# Nanobody mutations against a bacterial DUF5615 domain-containing protein

A binder at this site on a bacterial DUF5615 domain-containing protein had to meet two kinds of chemistry at once. Exposed leucine and isoleucine side chains lay among lysines, arginines and a few acidic residues, across a surface of helices, loops and a strand. Covering nonpolar groups is generally favorable, whereas taking water away from charged ones is costly unless they find a partner.

Target sequence: MKIKLYLNENLSDDIAKRLRADGIDAVSSHETGMDTRDDHTQMQFAVSRERAIVSINKKDFIRIHLEYLKNGREHWGVILSNDIDHSVIYRRLLRLVGMLQADDIKNQLRRLHDFRR

Starting nanobody (VHH): QVQLVESGGGVVQPGRSLRLSCAASGSTSDIFSMGWYRQAPGKQRELVASISRYVPLKNYADSVKGRFTISRDNSKNTMYLQMNSLKPEDTAVYYCYAQYYTEDDDDDLDVHYYWGQGTQVTVSS

Predicted complex (target, then binder):
Amino acid sequence: MKIKLYLNENLSDDIAKRLRADGIDAVSSHETGMDTRDDHTQMQFAVSRERAIVSINKKDFIRIHLEYLKNGREHWGVILSNDIDHSVIYRRLLRLVGMLQADDIKNQLRRLHDFRR
Amino acid sequence: QVQLVESGGGVVQPGRSLRLSCAASGSTSDIFSMGWYRQAPGKQRELVASISRYVPLKNYADSVKGRFTISRDNSKNTMYLQMNSLKPEDTAVYYCYAQYYTEDDDDDLDVHYYWGQGTQVTVSS
């Protein structure tokens, strides 16, 4: 099963659009109207849609990931990036999705830095 | 600091079993996940299995589901990978890892890895 992505509000919806042009199932919080909702609500939405969440807000999503683990709650992946150029984020996401399947990232926290070229 | 030591690798015939062990020593309180990666020659490192620290959520790569079982003995700080029905495709160096979090002076969180040295598994007739 291929990875499906949900990009939180700090990431441009242009990234999601470019990924979709490459055939990747990606949406942004801006496109779904979730961009003003808190991080837990966005996480719940991503999980309900079987999507890995992509964020530059490392602190909050590490905490959410740990809460999920402590409570035995499943998610479809947490992908964290430093706050870098959005074209670099796009290329690393493209590489990540090309290398992994959904089950490889389920319940995992991954650093986008690990997919740099 | 944490040290991870793998054992249990070897050469086996297809269809046989191996059990890998990963012993953790040192300050393990900030570890939230452990697991196994493998790397075959000329290939990228791939996740094989993981187990969460708290409630033991287990995850497996599709290629090993139903054949491999991850487990943890907290009294020994040791994680295991039971590998049944081994195939030539399972030939790789197997690395145990641990994910841990750190908090800096600004209460920012980050995630890091400890890695073992690796143990070779070779499946050939």

All structures and binding effects were predicted by computation, and none was measured. Residues are numbered sequentially along each chain, not by an antibody scheme. Each trial was built on and compared with the best design so far, called the parent.

## Trial 1: V55R+N59D

V55R+N59D, in CDR2, was expected to reduce affinity. R55 kept valine's contact with target G72, reached N71 and hydrogen-bonded to the K70 backbone. D59 still bonded to target N107 but lost the hydrogen bond to the K106 backbone. Aspartate lacks asparagine's amide donor, a plausible cost, though neither mutation was tested alone.

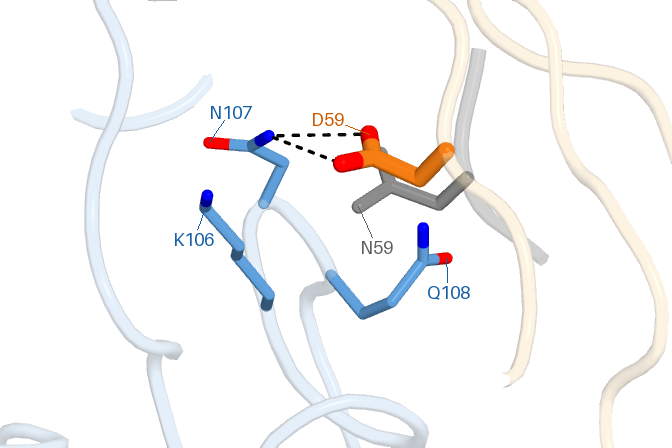
N59D beside target K106, N107 and Q108, with the old side chain gray, the new one orange and target residues blue. The close-ups each come from a single predicted structure, whose polar contacts are dashed; a bond that most other predictions lack is treated as absent in the text.

## Trial 2: H112D

Predicted affinity increased with H112D, in CDR3. Histidine had only grazed target R111, whereas aspartate formed a salt bridge with it, and binder Y113 settled against the same arginine. The charge pairing probably explained the gain, and the mutation was carried forward.

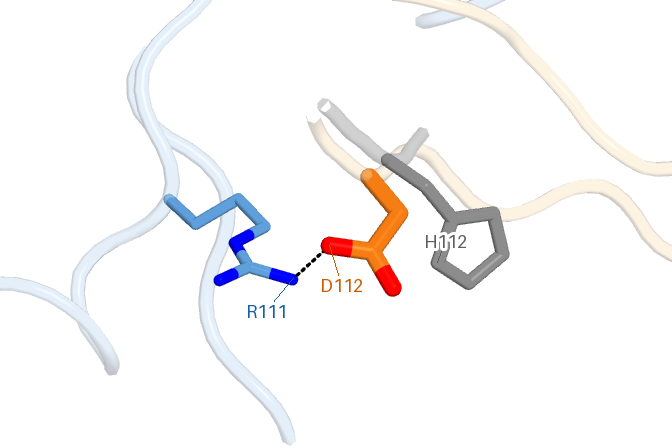
H112D beside target R111.

## Trial 3: Y54I+Y113N

Y54I+Y113N was predicted to diminish binding sharply. In the parent, Y54 in CDR2 lay against target L69 and K70, and Y113 in CDR3 against target R111. The variant could not be placed reliably on the target, so its contacts were unknown. Losing either aromatic ring may have mattered.

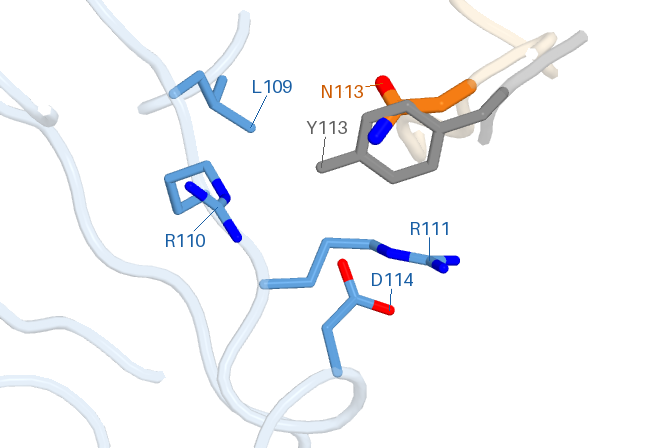
Y113N with target L109, R110, R111 and D114.

## Trial 4: D107G

D107G, in CDR3, was computed to be favorable and entered the parent. Aspartate had formed a salt bridge with target R63, while glycine only brushed K59 and R63. The contacts did not explain the gain; glycine may have let the loop relax or eased repulsion within its run of acidic residues.

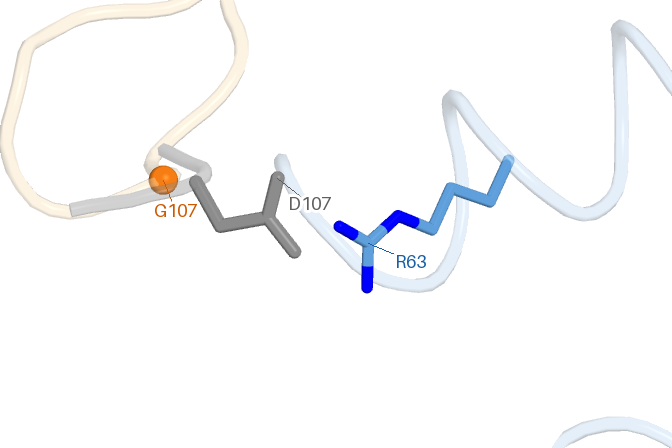
D107G beside target R63.

## Trial 5: S52F

The S52F variant was expected to be a much weaker binder. This small CDR2 serine had sat against target L69, and with phenylalanine no dependable arrangement of the complex emerged. The ring was probably too bulky to fit without disturbing its neighbors.

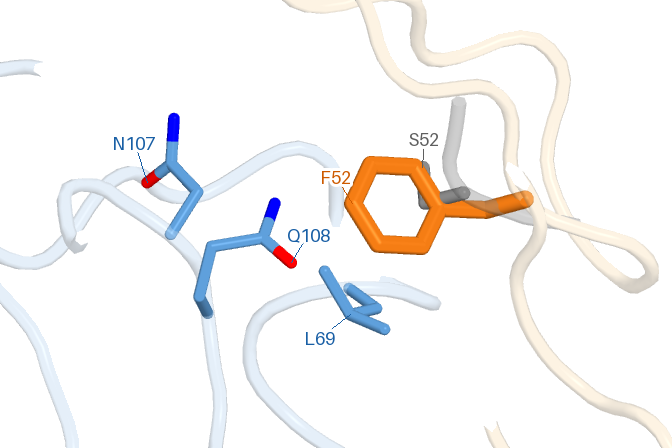
S52F with target L69, N107 and Q108.

## Trial 6: Y101F

Predicted affinity decreased greatly with Y101F, in CDR3. The ring stayed on target L66 and also reached I62. Elsewhere, binder D104 gained a salt bridge with target K58, but binder V55, K65 and L109 lost contacts with target G72, D103 and R63, respectively. Removing the hydroxyl may have shifted the interface, although local contacts gave no clear reason.

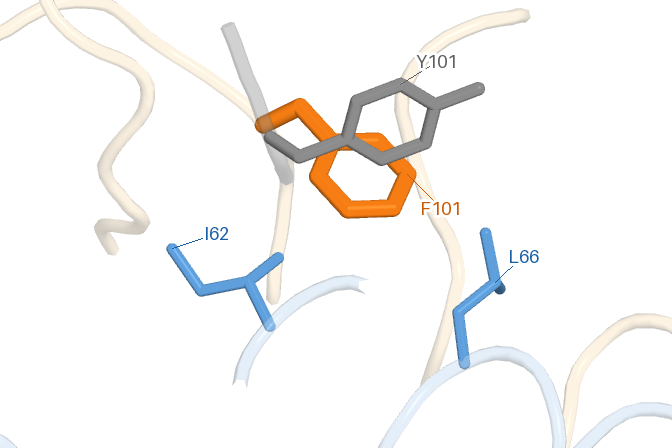
Y101F beside target I62 and L66.

## Trial 7: V111D

V111D, in CDR3, was computed to be highly unfavorable. Valine had nestled against target I62, L109 and R111 while its backbone hydrogen-bonded to R111. The variant yielded no trustworthy pose, plausibly because a carboxylate is costly to bury in this largely nonpolar spot.

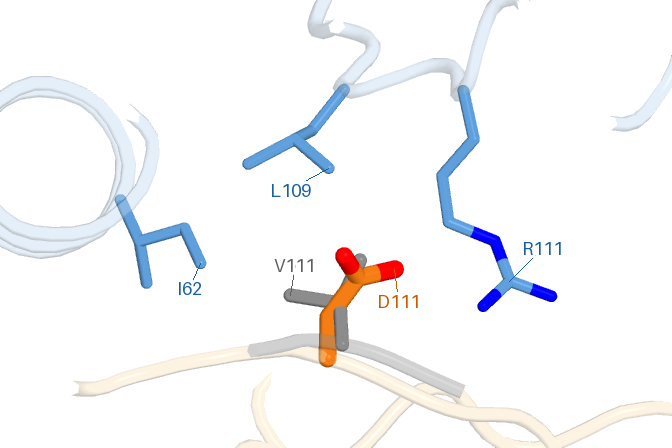
V111D with target I62, L109 and R111.

## Trial 8: E103Q

E103Q, in CDR3, was expected to reduce affinity. Glutamate had made only glancing contact with target R63, and glutamine had no lasting partner. Binder L109 also came away from R63, and binder Y113 from target R111. The negative charge may have offered longer-range attraction to this basic surface.

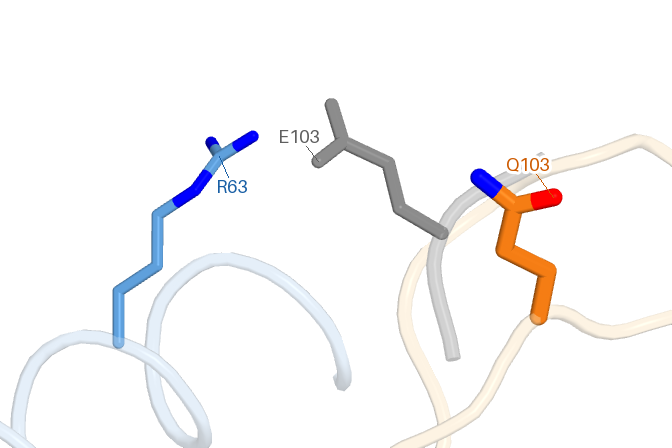
E103Q near target R63.

## Trial 9: L109E

L109E, in the binder's CDR3, was predicted to diminish binding. Leucine had spanned target K59, I62 and R63. Glutamate stayed on K59 and formed a salt bridge with R63 but lost I62, suggesting that an ion pair did not repay the lost nonpolar packing.

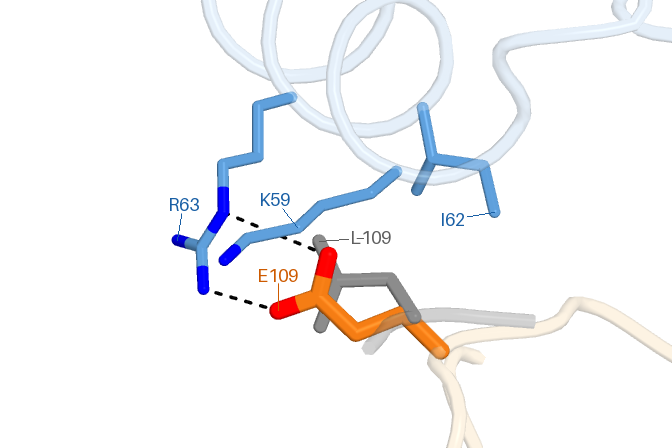
Binder L109E with target K59, I62 and R63.

## Trial 10: S50N+Q99D

With S50N+Q99D, predicted affinity decreased steeply. In CDR2, serine's hydrogen bond to target Q108 gave way to simple contact. In CDR3, D99 gained a salt bridge with target R110 but lost glutamine's hydrogen bond to the target L109 backbone. Binder N59 also lost its bond to target N107. These directional bonds may have positioned the binder, but the effects of the mutations were not separated.

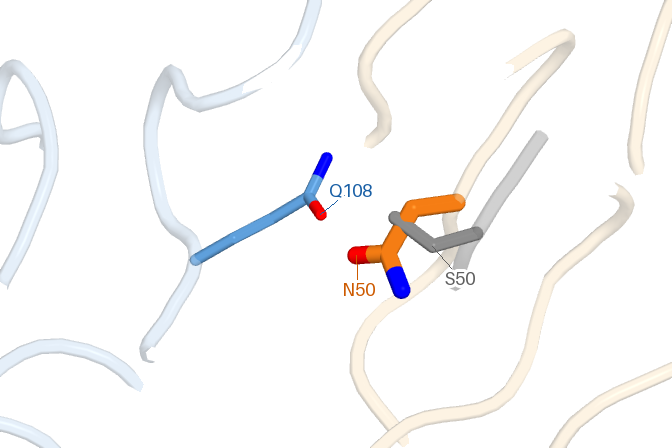
S50N beside target Q108.

## Trial 11: L57F+D108N

L57F+D108N was predicted to boost binding, and both mutations were kept. In CDR2, leucine had touched only target G72, whereas phenylalanine spread across L69, G72, R73, E74 and N107. In CDR3, N108 gave up aspartate's faint contact with target K59.

Binder N59 gained hydrogen bonds to target Q108 and the D103 backbone, while framework Y37, Q44 and L47 lost contacts. The ring's broader coverage seemed the likelier source of the gain, although no variant isolated it.

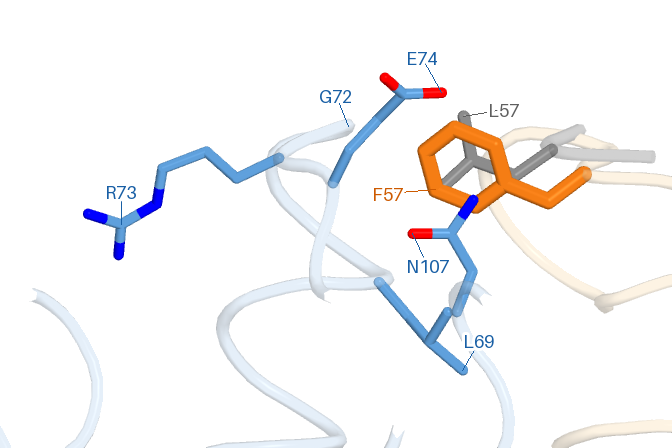
L57F with target L69, G72, R73, E74 and N107.

## Trial 12: Y54E

The Y54E variant was expected to be a weaker binder. Tyrosine had covered both target L69 and K70, but glutamate kept only K70 and formed no salt bridge with it. Covering the leucine apparently mattered more than placing a negative charge beside the lysine.

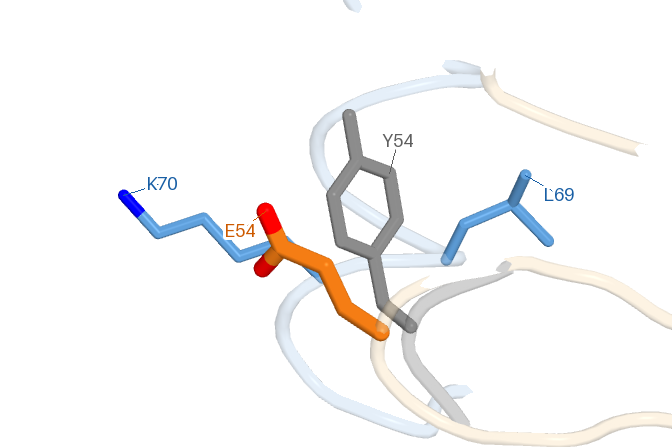
Y54E beside target L69 and K70.

## Trial 13: S52F+Y113D

S52F+Y113D was computed to be strongly unfavorable. In the parent, S52 touched target L69, while Y113 rested on target R111 and hydrogen-bonded to D114. The variant's placement was too uncertain to assign contacts. Given trial 5, S52F might have sufficed for the loss, leaving the share of Y113D unclear.

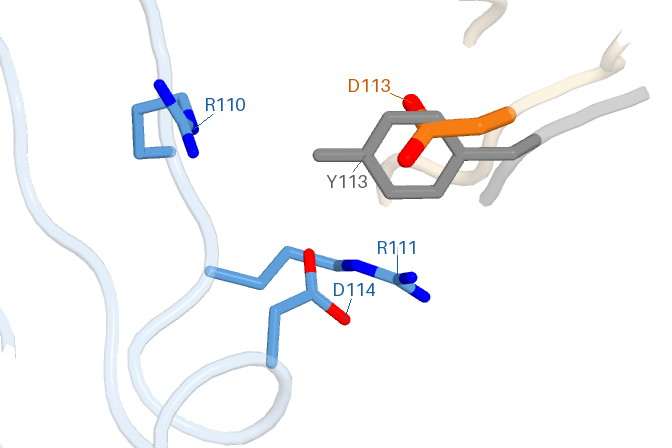
Y113D with target R110, R111 and D114.

## Trial 14: S52F

S52F alone, now on the parent carrying F57, was again expected to reduce affinity greatly. This time the ring was modelled against target L69, N107 and Q108. However, binder F57 lost target L69, and binder N59 lost its hydrogen bond to Q108. The larger side chain seemed to gain its contacts by displacing its neighbors.

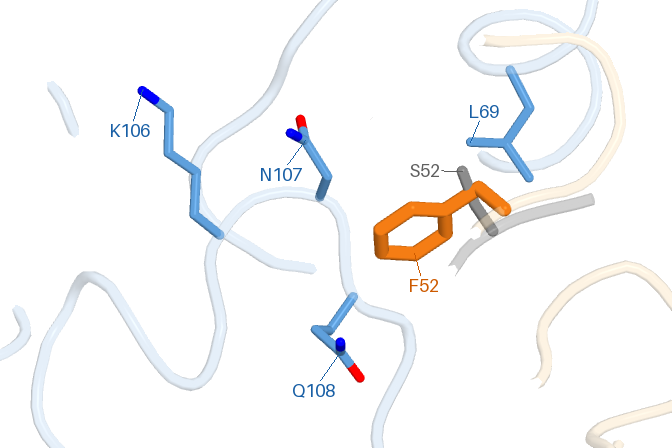
S52F with target L69, K106, N107 and Q108.

## Trial 15: Y101W+Y113S

Y101W+Y113S left predicted affinity about unchanged, and the parent was retained. Tryptophan preserved the contact with target L66, while serine gave up tyrosine's contacts with target R111 and D114. Either both CDR3 mutations were tolerated or their effects offset each other.

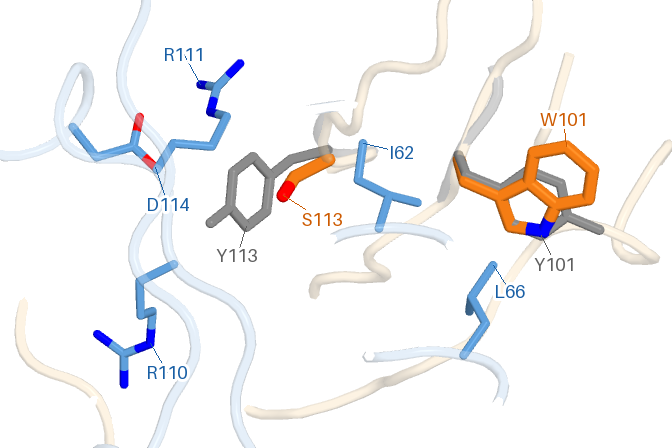
Y101W+Y113S with target I62, L66, R110, R111 and D114.

## Trial 16: Y54E+Y113D

Y54E+Y113D was predicted to diminish binding severely. E54 again kept target K70 and lost L69. D113 formed a salt bridge with target R111 but sat close to the negative target D114, and binder K65 lost its salt bridge with target D103. Because Y54E alone had been milder, Y113D probably added to the loss, perhaps through repulsion.

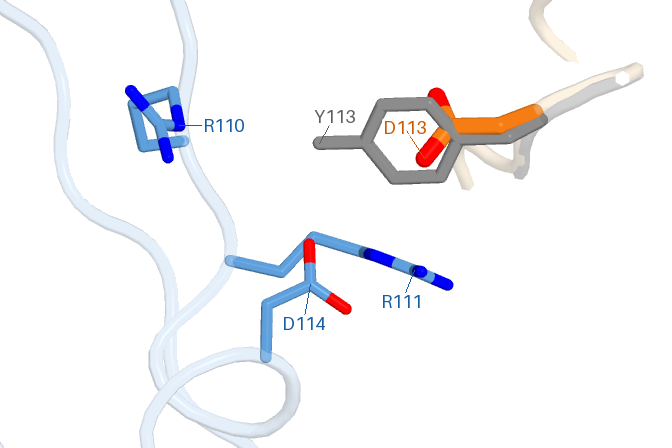
Y113D beside target R110, R111 and D114.

## Trial 17: S52F+Y100L

S52F+Y100L was expected to give a far weaker binder. F52 again met target L69, N107 and Q108, while binder F57 came away from target L69, G72 and R73. Position 100 in CDR3 made no persistent target contact with either side chain. Crowding in CDR2 fitted the earlier S52F results, though an indirect effect of Y100L remained possible.

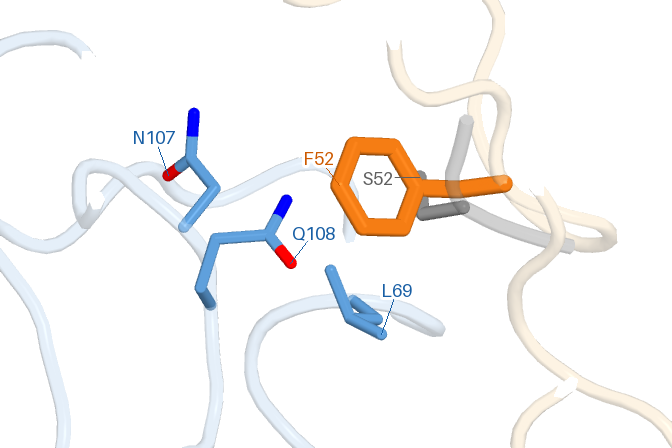
S52F beside target L69, N107 and Q108.

## Trial 18: F32I+P56G

F32I+P56G was expected to enhance affinity and was carried forward. In CDR1, phenylalanine had touched target H65, L66 and L69, whereas isoleucine kept only L66. Position 56 in CDR2 had no stable target contact before or after. Binder Y101 gained target I62, while the bonds from binder K65 to target D103 and from binder Y113 to target D114 disappeared. The contacts left the gain unexplained; a smaller side chain or a more flexible loop may have improved the fit.

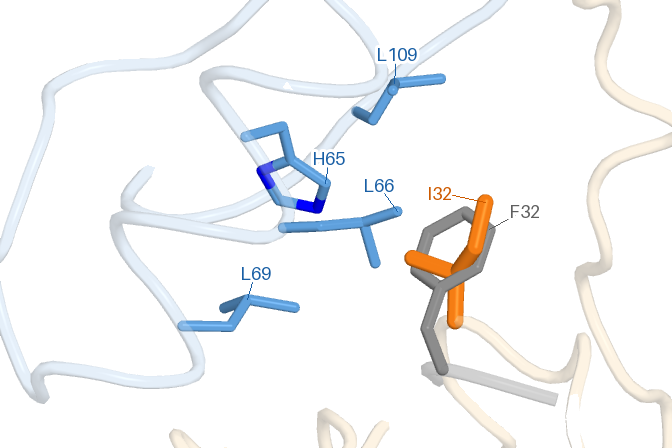
F32I with target H65, L66, L69 and L109.

## Final design: F32I+P56G+L57F+D107G+D108N+H112D

The best design came from trial 18 and included the mutations kept in trials 2, 4 and 11. It was expected to be a much stronger binder than the starting nanobody, and its interface was predicted with confidence.

Final sequence: QVQLVESGGGVVQPGRSLRLSCAASGSTSDIISMGWYRQAPGKQRELVASISRYVGFKNYADSVKGRFTISRDNSKNTMYLQMNSLKPEDTAVYYCYAQYYTEDDDGNLDVDYYWGQGTQVTVSS

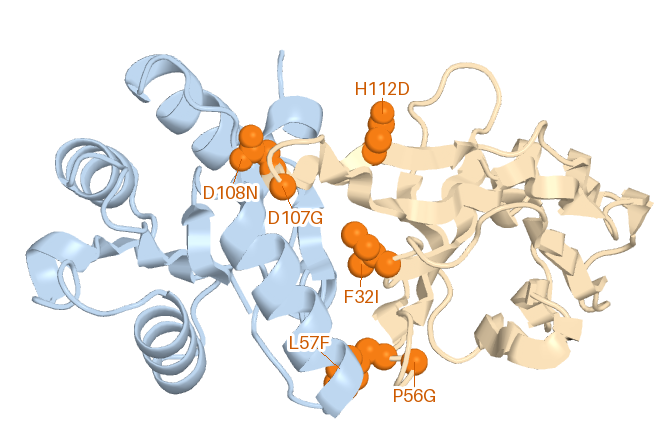
The final complex, with the target pale blue, the binder pale orange and side chains that differ from the start as orange spheres.

## What the predictions favored

Along the target's helical surface and adjoining loop, the predictions favored nonpolar coverage: binder L109 and V111 on target I62, binder Y101 on target L66, and aromatic binder Y54 and F57 around target L69. At position 101, tryptophan appeared tolerable alongside Y113S, but phenylalanine was disfavored.

Around the target's strand, they favored keeping the neutral hydrogen-bonding side chains of binder S50, N59 and Q99. Aspartate suited binder position 112, opposite target R111. Binder D110 paired with target K58 but was never varied. Glycine was preferred over aspartate at binder position 107, while I32, G56, F57 and N108 were supported only as parts of paired mutations.

The predictions argued against a bulky ring at binder position 52, against neutralizing E103, and against acidic side chains at 54, 109, 111 and probably 113. Despite the target's many basic residues, they did not favor designs that traded existing packing or a hydrogen bond to the target's backbone for a new salt bridge.